Interviewer: The target is a bacterial MPN domain-containing protein, and the binder is an 80-residue minibinder. Here are both starting sequences.
Target sequence: MSFTTSQSTQPRLKIKELPSAERPRERLRMLGAQALSTAELLATLLGSGNRGVSALACAQVIFEQSGGSLGRLASMPMATLTRVQGVGQARAAAVQAALELGRRMAGEAREAGQPLRSPRDVAAVYAPRLQDAPVEEFHVAILDAQHRLERDVLVTRGLLNSSLVHPREVFREAIAERAAAVILVHNHPSGDPTPSAEDRAVTEQLVAAGRLLDIPVHDHVIVGRGRYVSFAEAGLL
Starting binder: SLKEFLKKIARKVKKKNLKSKKDVAAFVLEEFDNVEEEFSDKSFLYTVYEANEVFEKLKGKGKKGKKGKLFKFLKKKFKF

Computed backbone of the complex, before any changes:
């Protein structure tokens, strides 16, 4: 069943009208979660529909509004989700909670200490959370001598600004742990990872501080939507 | 005062058996966290710089050169 011709208004088909073997909850029980489409999985999270609006139809609408991206869906404000007919506070909360658990599960795998040997490795760790985040987050990846991520530190949330970046606080955990090196990571909510003048100024200051502290800054990686820029690859270090 | 604090740091670096510049940085950070005055980030970096100079002299690595490229860059960027 597809809503390829449907609009963002009233869904046409209620889930109760589908044969029992096609209902998302019953398909999950019979076939397992791996057999369900993303829209079907979202429909199971939404639960029983409100009067006149099926969970599958609501799931398809919200997934389409996110451009078919779970990352964007997870970052949508509650107010945006609840504008979809049939998606109230409870349904919107269930979707957001499930996606946040998925992010945490992915973070557990990364905490297994995989080496960060290239800017691509860094982006693979950080992009799942950061590429669709609605605000800038500035992170410090603390590395051991084998280039493994020992700790991720969220330093600031909000626009990166040289007057707000404090080397003592940026390096605090790295100094305490005698880190072998650090990598700086932040995102651009615009989706464009091109370094700004402030990004370059902040990086220059932190590289110099790192040399003084004997904790080199190996790279600064900016995460955009589906893309990244490495200061090291761009020759900007 | 920062000048008195720097003298205290220098004395403590001479007495401690610090093994690396990373240990110097950690020591200075702890001292900054425990001092009652609220010193700036540029004071922190300057204190680390001065402590490193003391540490290097104790290890017999004190090259008597002009202040290096890193110091001039830090002074410019952090205005200490």
């Amino acid at each position: 069943m597809s809503f390829t011709t449907s609009q963002s208004t009233q869904p046409r088909l209620k889930i109760k009208e589908l044969p029992s073997a096609e209902r998302p909850r019953e398909r999950l029980r019979m076939l397992g979660a791996q057999a369900l489409s993303t829209a079907e999985l979202l429909a199971t999270l939404l639960g029983s529909g409100n009067r006149g609006v099926s969970a599958l139809a609501c799931a398809q609408v919200i997934f389409e509004q996110s451009g078919g991206s779970l990352g964007r869906l997870a970052s949508m404000p509650m107010a945006t989700l609840t504008r979809v007919q049939g998606v109230g506070q409870a349904r919107a909360a269930a979707v957001q909670a499930a996606l946040e658990l998925g992010r945490r599960m992915a973070g557990e795998a990364r905490e297994a200490g995989q080496p960060l040997r290239s800017p691509r490795d860094v982006a693979a760790v950080y992009a799942p959370r950061l590429q669709d985040a609605p605000v800038e987050e500035f992170h410090v990846a603390i590395l051991d001598a084998q280039h493994r991520l020992e700790r991720d530190v969220l330093v600031t949330r909000g626009l990166l600004n040289s007057s707000l970046v404090h080397p003592r606080e940026v390096f605090r955990e790295a100094i305490a742990e005698r880190a072998a090196a650090v990598i700086l990571v932040h995102n651009h909510p615009s989706g464009d990872p091109t370094p700004s003048a402030e990004d370059r100024a902040v990086t220059e200051q932190l590289v110099a501080a790192g040399r003084l502290l004997d904790i080199p800054v190996h790279d600064h990686v900016i995460v955009g939507r589906g893309r990244y820029v490495s200061f090291a690859e761009a020759g900007l270090l | 005062s920062l000048k008195e604090f720097l003298k205290k740091i220098a004395r403590k670096v001479k007495k401690k058996n610090l093994k690396s510049k990373k240990d110097v940085a950690a020591f200075v950070l702890e001292e900054f966290d425990n001092v009652e005055e609220e010193f700036s980030d540029k004071s922190f970096l300057y204190t680390v710089y001065e402590a490193n100079e003391v540490f290097e002299k104790l290890k017999g690595k004190g090259k008597k050169g002009k202040k290096g490229k890193l110091f001039k860059f830090l002074k410019k960027k952090f205005k200490f």
Where does the binder sit?

Designer: It covers two target helices and the loops beside them. One helix offers Pro167, Arg168, Arg172 and Ile175; the other runs from Glu204 to Leu213. Arg178, Ala179 and Asp214 to Pro216 lie at the edge. So the surface is a greasy strip bordered by positive charge, with acidic Glu204 and Asp214 at its margins.

Interviewer: And what does the binder bring to it?

Designer: Three helices. On helix 2, Leu29 packs against target Arg168, Arg172 and Ile175, while Asp23 and Asp33 form salt bridges with target arginines. On helix 3, Phe44, Leu45 and Val48 fill the greasy strip, and Asp41 and Asn52 hydrogen-bond to target backbone. Helix 4 adds Leu70, Phe73, Leu74, Lys77 and Phe78. All effects on binding described here are predictions, as are the structures; nothing has been measured.

Interviewer: The first trial is Phe32→Leu + Leu45→Phe + Asn52→Gly. Phe32 packs on target Arg168, Leu45 sits in the greasy strip, and Asn52 holds the backbone of target Leu212. What happens?

Designer: The trio is predicted to destabilize the complex, so the incumbent stays. Phe45 keeps Leu45's contacts and adds target Leu213, but Leu32 has only a faint touch on Arg168, and Gly52 loses the hydrogen bond to Leu212. Val48 also comes away from Leu212 and Leu213. Glycine has no side chain with which to replace asparagine's bond, a likely part of the cost, though the three changes can't be separated.

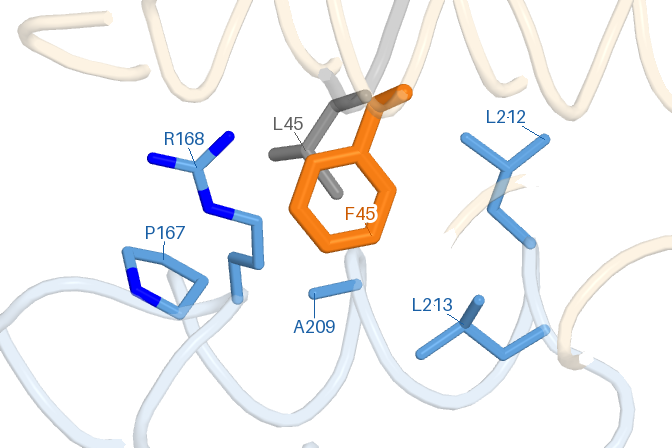
Leu45→Phe in the binder, old side chain gray and new one orange, with target Pro167, Arg168, Ala209, Leu212 and Leu213 in blue. Dashes in these pictures mark polar contacts in a single prediction; the discussion ignores those that don't recur across predictions.

Interviewer: Next, again on the starting design, comes Lys22→Tyr + Asp41→Tyr + Phe73→Met. Lys22 reaches target Arg178 and Asp214, Asp41 sits by His166 and Pro167, and Phe73 lies on Glu204 and Ala208.

Designer: This too is predicted to destabilize the complex, and the incumbent is unchanged. Tyr22 still packs on Arg178 and bonds to the backbone of Ala179, but it gives up Asp214. Tyr41 keeps its packing and loses the hydrogen bond to the backbone of Arg168. Met73 makes no lasting contact. One plausible reason is the loss of a positive side chain beside acidic Asp214, although binder Lys21 now forms a salt bridge there.

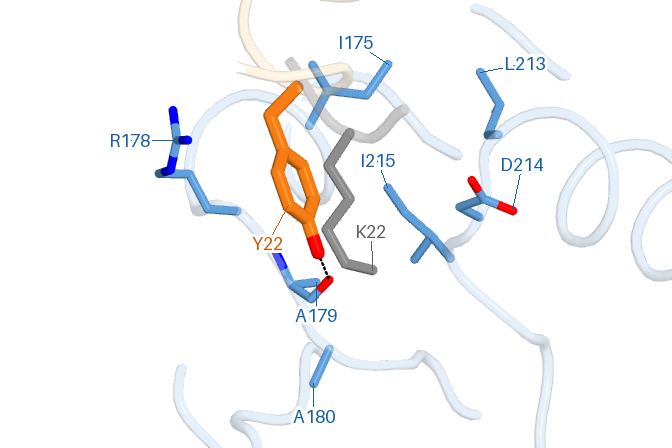
Lys22→Tyr in the binder, near target Ile175, Arg178, Ala179, Ala180, Leu213, Asp214 and Ile215.

Interviewer: Then Phe39→Ala + Leu45→Ala + Asn52→Thr. Phe39 is a loop residue that only grazes target Arg168.

Designer: The complex is predicted to be destabilized, and the trial is set aside. Ala45 holds on to Leu212 but loses Pro167 and Ala209, and Thr52 doesn't restore the bond to the Leu212 backbone. Phe39 had little contact to lose. The simplest inference is that alanine is too small to fill leucine's place at 45, but Asn52 changes at the same time.

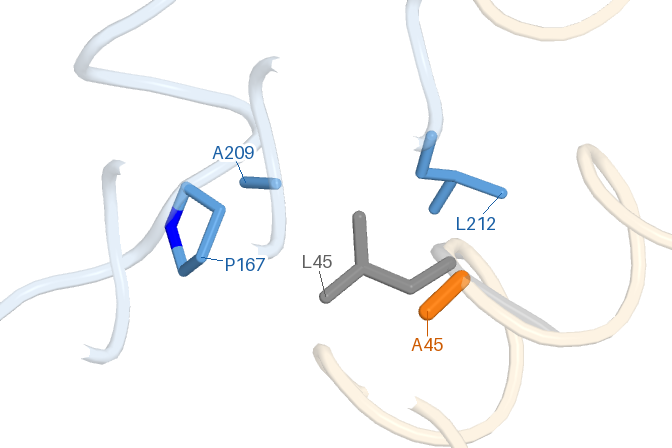
Leu45→Ala in the binder, facing target Pro167, Ala209 and Leu212.

Interviewer: The following trial, still on the start, is Asp41→Leu + Asn52→Thr + Lys77→Gly. Lys77 pairs with target Glu204.

Designer: Expect a less stable complex; the prediction is plainly unfavorable, and the incumbent stands. Leu41 keeps the packing on His166 and Pro167 but can't hydrogen-bond through its side chain to the Arg168 backbone. Thr52 again has no steady partner, and Gly77 gives up both packing and salt bridge at Glu204. Each substitution removes a polar contact, which probably explains the result as a group.

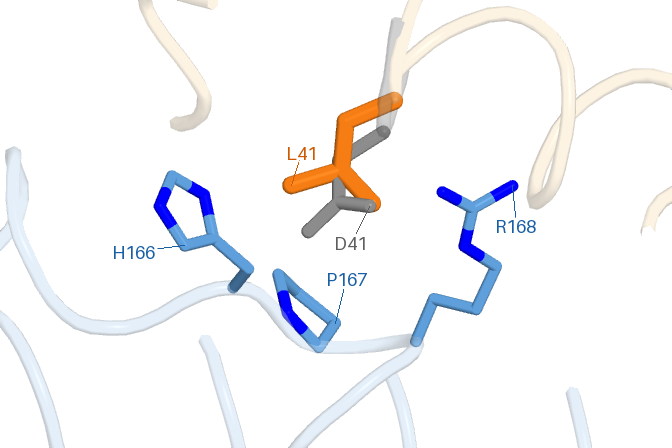
Asp41→Leu in the binder, beside target His166, Pro167 and Arg168.

Interviewer: What about Ala25→Leu + Asp33→Trp + Asn52→Met? Ala25 sits close to target Ile175 and Leu213, and Asp33 bridges Arg168 and Arg172.

Designer: It is predicted to destabilize the complex strongly, so nothing carries forward. Leu25 does pack on Leu213. Trp33, however, only packs on Arg172 where Asp33 had paired with two arginines, and Met52 drops the Leu212 bond. Lys22 also lets go of Asp214. Swapping an acid for a neutral ring beside two arginines is a reasonable suspect, but the trial doesn't isolate it.

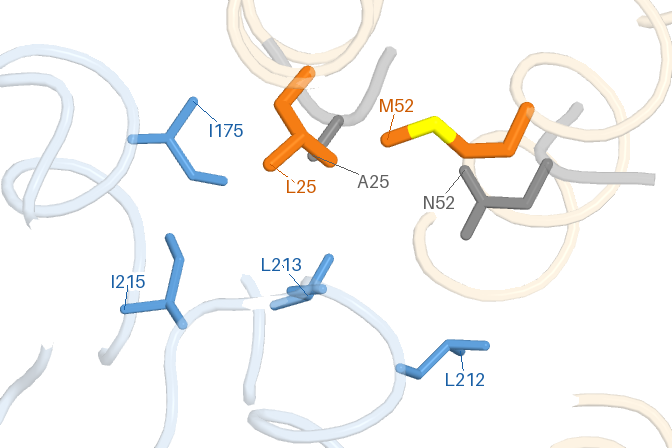
Ala25→Leu and Asn52→Met in the binder, with target Ile175, Leu212, Leu213 and Ile215.

Interviewer: Now Phe44→Met + Tyr49→Met + Leu70→Lys, on the same incumbent. Phe44 packs across Arg168, Ile175 and Leu213; Tyr49 and Leu70 both lie on Leu212, and Leu70 also reaches Arg211.

Designer: A large loss: the complex is predicted to be strongly destabilized, and the start remains the incumbent. Met44 keeps only Arg168, Met49 barely reaches Leu212, and Lys70 has no steady contact at all. A charged lysine is a poor match for greasy Leu212 and for positive Arg211, which may account for much of the damage, but the thinner packing at 44 is confounded with it.

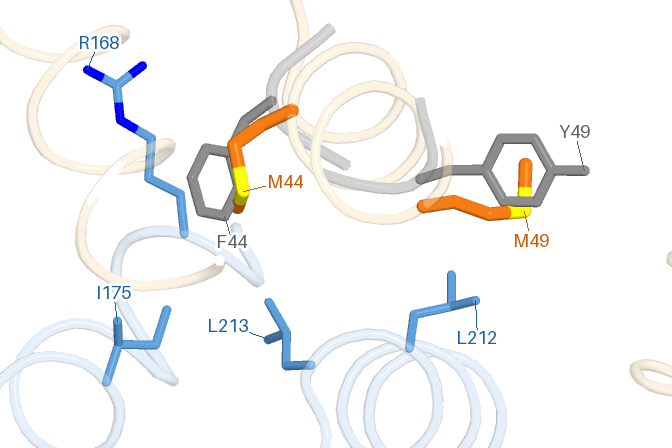
Phe44→Met and Tyr49→Met in the binder, against target Arg168, Ile175, Leu212 and Leu213.

Interviewer: Next is Leu29→Arg + Phe39→Leu + Tyr49→Phe. Leu29 is the helix 2 residue lying on Arg168, Arg172 and Ile175.

Designer: Predicted to destabilize the complex, and not kept. Arg29 still packs on Arg172 and Ile175 and even bonds to the backbone of Arg172, but it leaves Arg168 and puts positive charge near positive Arg172. Leu39 and Phe49 contact the target much as their predecessors did. Charge repulsion at 29 is therefore the likeliest reason.

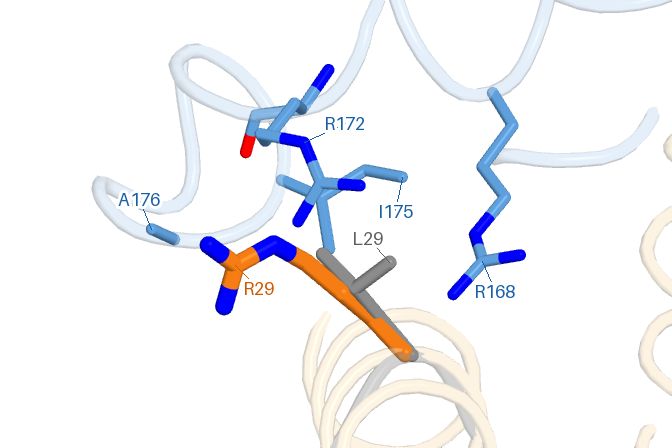
Leu29→Arg in the binder, near target Arg168, Arg172, Ile175 and Ala176.

Interviewer: And Ala25→Ile + Phe32→Glu + Tyr49→Ile?

Designer: The prediction is of strong destabilization, leaving the incumbent in place. The modelled variant doesn't settle into a trustworthy position on the target, so there are no new contacts to interpret. Glu32 might have suited nearby Arg168 by charge, yet nothing here shows that it does. The contacts can't say which substitution is responsible.

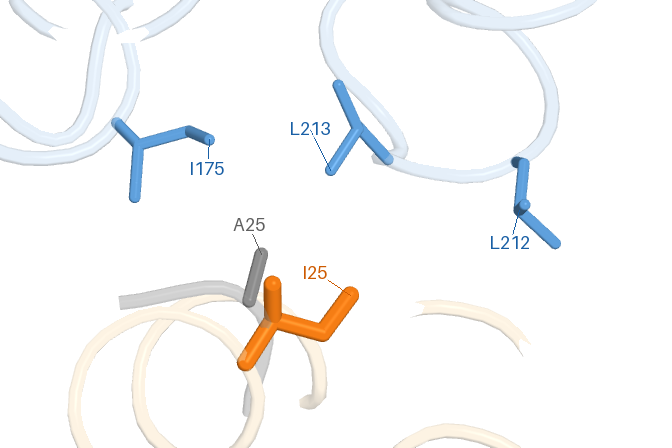
Ala25→Ile in the binder, with target Ile175, Leu212 and Leu213.

Interviewer: Ala25→Ile comes up again, now with Phe39→Met + Asp41→Glu.

Designer: Once more the complex is predicted to be strongly destabilized, and the start survives as the incumbent. This time the binding position is clear. Ile25 packs on Ile175 and Leu213, and Met39 grazes Arg168 as Phe39 did. Glu41 keeps its packing and its charge but loses the hydrogen bond to the Arg168 backbone. Its extra length may misplace the acid group, yet that seems a small change for so large a loss; the contacts don't fully explain it.

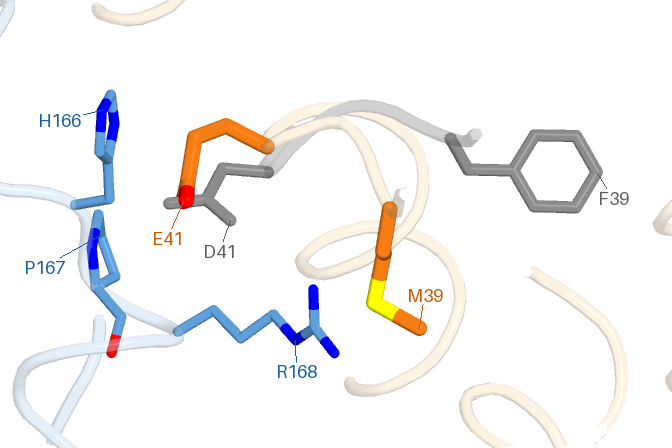
Asp41→Glu and Phe39→Met in the binder, beside target His166, Pro167 and Arg168.

Interviewer: Then Glu38→Asp + Leu74→Ile + Lys77→Leu. Glu38 is in a loop without a steady target contact; Leu74 packs on Ala208 and Leu212.

Designer: Here the predicted stability is about the same, so the incumbent isn't replaced. Ile74 keeps both of Leu74's contacts. Leu77 gives up the salt bridge with Glu204 but packs on Glu204 and Gln205, and its backbone hydrogen-bonds to Gln205. The added packing may offset the lost charge pair.

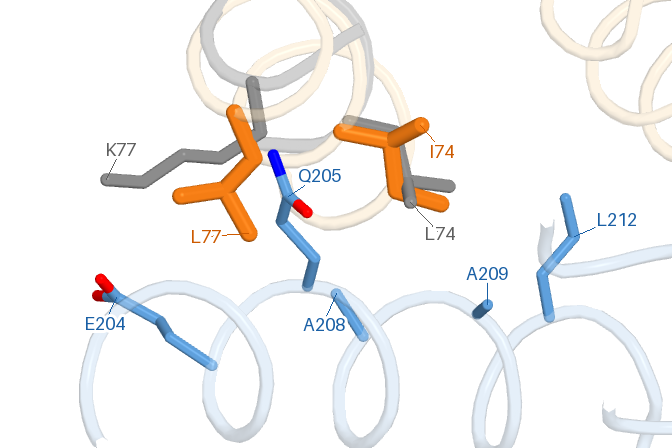
Lys77→Leu and Leu74→Ile in the binder, along target Glu204, Gln205, Ala208, Ala209 and Leu212.

Interviewer: From the start again: Lys22→Phe + Val48→His + Tyr49→Val.

Designer: The trio is predicted to destabilize the complex, and it is dropped. Phe22 packs on Ile175, Arg178, Ala179 and Ile215, but Lys22's hydrogen bonds to the backbone of Ala179 and Asp214 are gone. His48 retains Leu213 without Leu212, and Val49 scarcely touches Leu212. Asn52 loses its bond as well. A fair inference is that extra greasy contact at 22 doesn't make up for the polar contacts lost, but 48 and 49 muddy the picture.

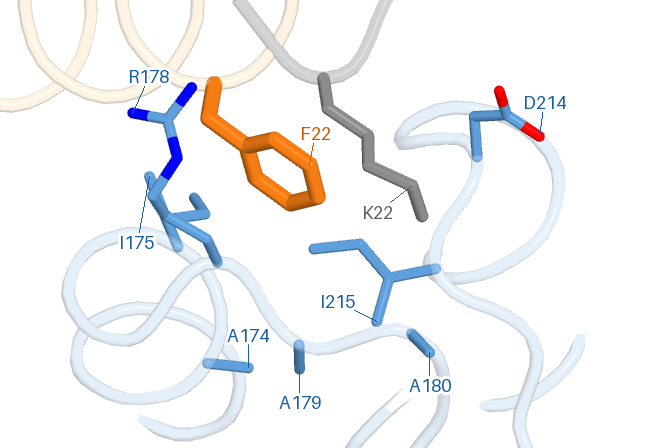
Lys22→Phe in the binder, among target Ala174, Ile175, Arg178, Ala179, Ala180, Asp214 and Ile215.

Interviewer: Leu45→Phe returns, this time with Phe32→Gln + Asn52→Phe.

Designer: The complex is predicted to be neither stabilized nor destabilized to any real degree; the incumbent holds. Phe45 packs on Pro167, Arg168, Ala209 and Leu213. Gln32 hardly meets Arg168. Phe52 loses the bond to Leu212 but packs on Leu213, perhaps compensating in part. So phenylalanine at 45 can be tolerated, and the Asn52 bond isn't indispensable in every combination.

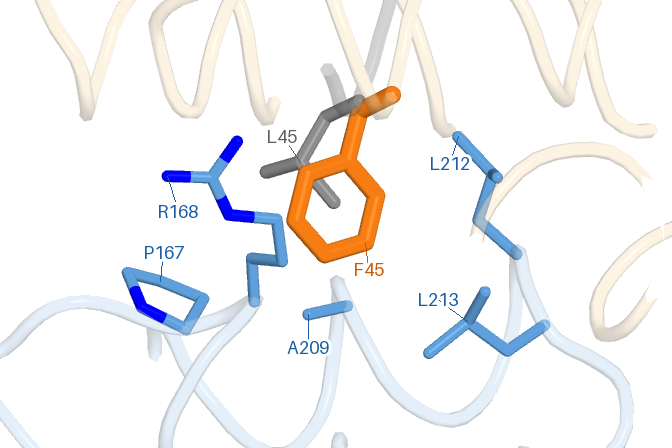
Leu45→Phe in the binder, with target Pro167, Arg168, Ala209, Leu212 and Leu213.

Interviewer: What of Ala25→Lys + Ala26→Leu + Phe78→Thr? Phe78 sits on Pro167 and Gln205.

Designer: Predicted to destabilize the complex, so the start stays the incumbent. Lys25 and Leu26 both gain packing on Ile175, and Lys25 bonds to the backbone of Leu213. Against that, Thr78 has no steady contact and Lys22 loses its backbone hydrogen bonds. Threonine is smaller than phenylalanine and lacks its ring, a probable contributor.

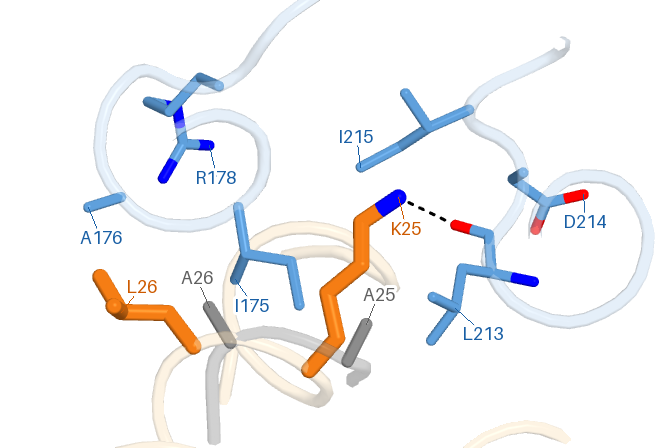
Ala25→Lys and Ala26→Leu in the binder, near target Ile175, Ala176, Arg178, Leu213, Asp214 and Ile215.

Interviewer: Next, Leu58→Val + Phe73→Lys + Lys77→Leu. Leu58 is on helix 3, with no steady target contact.

Designer: This combination is predicted to stabilize the complex, and all three substitutions carry forward as the new incumbent. Leu77 trades the salt bridge for packing on Glu204 and Gln205. Lys73 only brushes Glu204, having lost Phe73's packing on Ala208. A positive side chain near acidic Glu204 may help, but the credit can't be divided, and Val58 acts away from the interface if it acts at all.

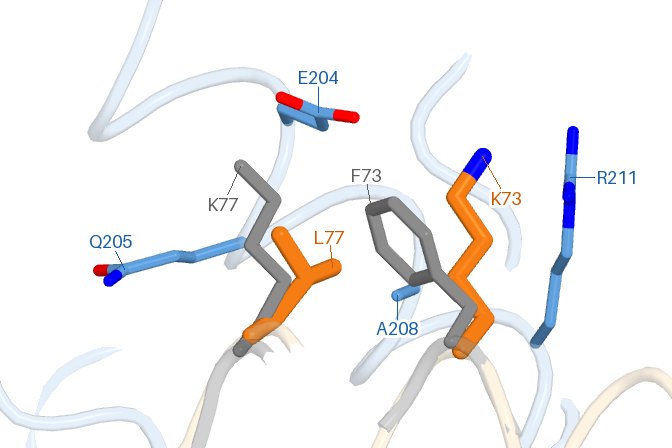
Lys77→Leu and Phe73→Lys in the binder, by target Glu204, Gln205, Ala208 and Arg211.

Interviewer: On that new incumbent, the trial is Glu38→Asp + Lys67→Ala + Leu74→Ile. Lys67 is on helix 4 and has no steady target contact.

Designer: It is predicted to stabilize the complex further, so these three join the incumbent too. Ile74 still packs on Ala208 and Leu212, while Asp38 and Ala67 remain without steady contacts. Elsewhere, Ala26 gains Arg178 and the Phe39 backbone bonds to Arg168, but Leu45 leaves Ala209 and Tyr49 leaves Leu212. These mixed shifts don't explain the gain.

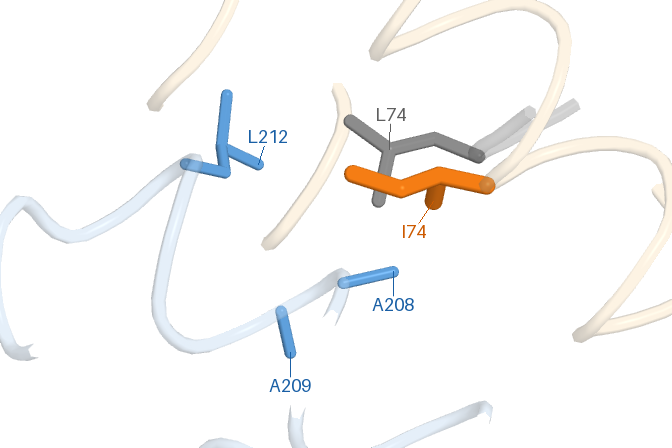
Leu74→Ile in the binder, on target Ala208, Ala209 and Leu212.

Interviewer: Building on all six changes, take Leu29→Gly + Leu45→Gln + Phe78→Leu.

Designer: The complex is predicted to be strongly destabilized, and the incumbent stands. No reliable placement on the target emerges, so individual contacts can't be read. Glycine at 29 and polar glutamine at 45 both weaken greasy contact sites, a likely reason for the failure, with Leu78 an unresolved third factor.

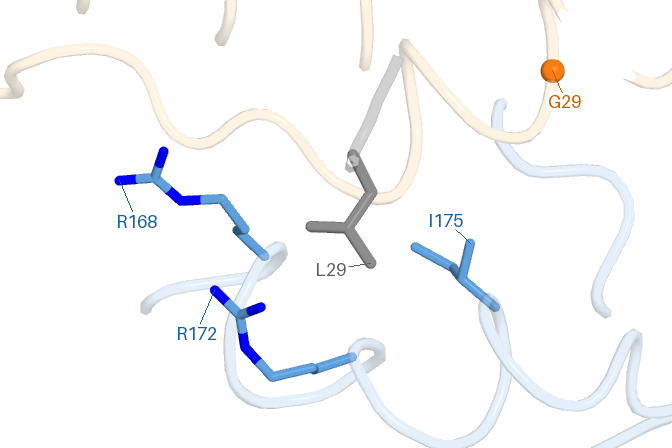
Leu29→Gly, with the variant laid onto the earlier design's position, by target Arg168, Arg172 and Ile175.

Interviewer: And Leu29→Met + Asn52→Pro + Phe78→Tyr, on the same incumbent?

Designer: Strong destabilization is predicted, and the substitutions are discarded. Again the model gives no dependable docking. Proline commonly disrupts a helix, and position 52 lies within helix 3, so Pro52 is the leading suspect; the trial can't clear Met29 or Tyr78.

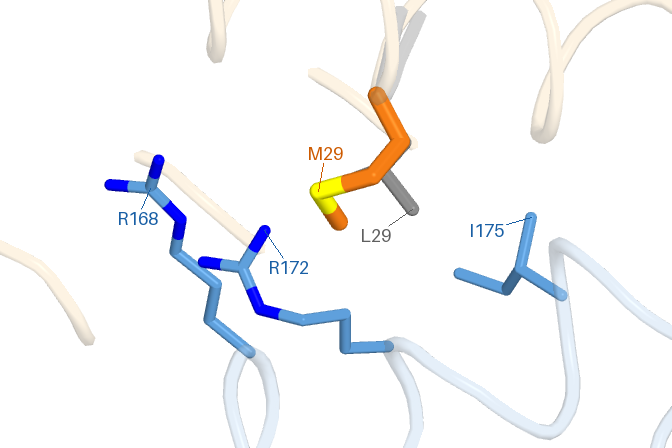
Leu29→Met in the binder, with target Arg168, Arg172 and Ile175.

Interviewer: Which design finishes as the overall best?

Designer: The one carrying Glu38→Asp + Leu58→Val + Lys67→Ala + Phe73→Lys + Leu74→Ile + Lys77→Leu. It is predicted to form a more stable complex than the start.
Final binder: SLKEFLKKIARKVKKKNLKSKKDVAAFVLEEFDNVEEDFSDKSFLYTVYEANEVFEKVKGKGKKGKAGKLFKKIKKLFKF

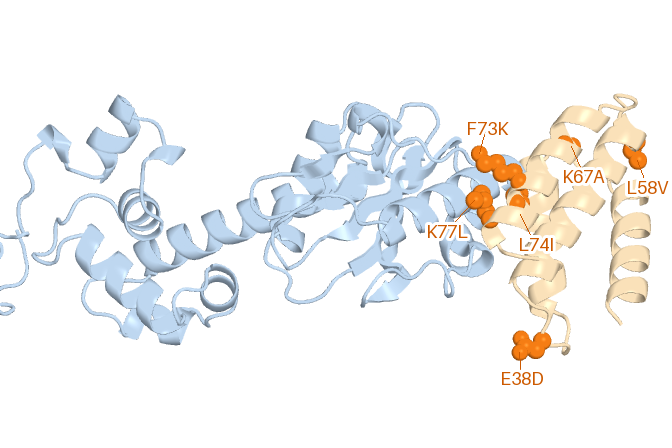
The whole final complex, target pale blue and binder pale orange, with side chains that differ from the start as orange spheres.

Interviewer: What, then, does this target want from a binder?

Designer: The predictions favor a greasy core with well-placed polar contacts around it. Leu29, Phe44, Leu45, Val48 and Leu70 carry much of that core over Arg168, Ile175 and the Leu212–Leu213 patch. Leucine suits 29; arginine, glycine and methionine all appear in losing trials. At 45, a large greasy side chain looks best: phenylalanine is tolerated in one combination but not another, while alanine and glutamine occur only in losses. Lysine at 70 is best avoided.

Interviewer: And around the core?

Designer: Keep acids facing the arginines: Asp23 toward Arg178, Asp33 toward Arg172, and Asp41 toward Arg168. Tyrosine, leucine and glutamate at 41 all accompany losses. Lys22 suits the edge near Asp214 better than the aromatics tried. Asn52 is a sound default for holding Leu212's backbone, though phenylalanine there can be neutral in company; proline is a risk. On helix 4, leucine at 77 and isoleucine at 74 are acceptable, and each appears in both a neutral and a favorable combination. Phe78 is worth keeping. Lys73 belongs to the best design, but it also lies near positive Arg211, so its own value is uncertain. Finally, added bulk at Ala25 never accompanies a gain, even when it creates contacts. More contact alone isn't a reliable guide here.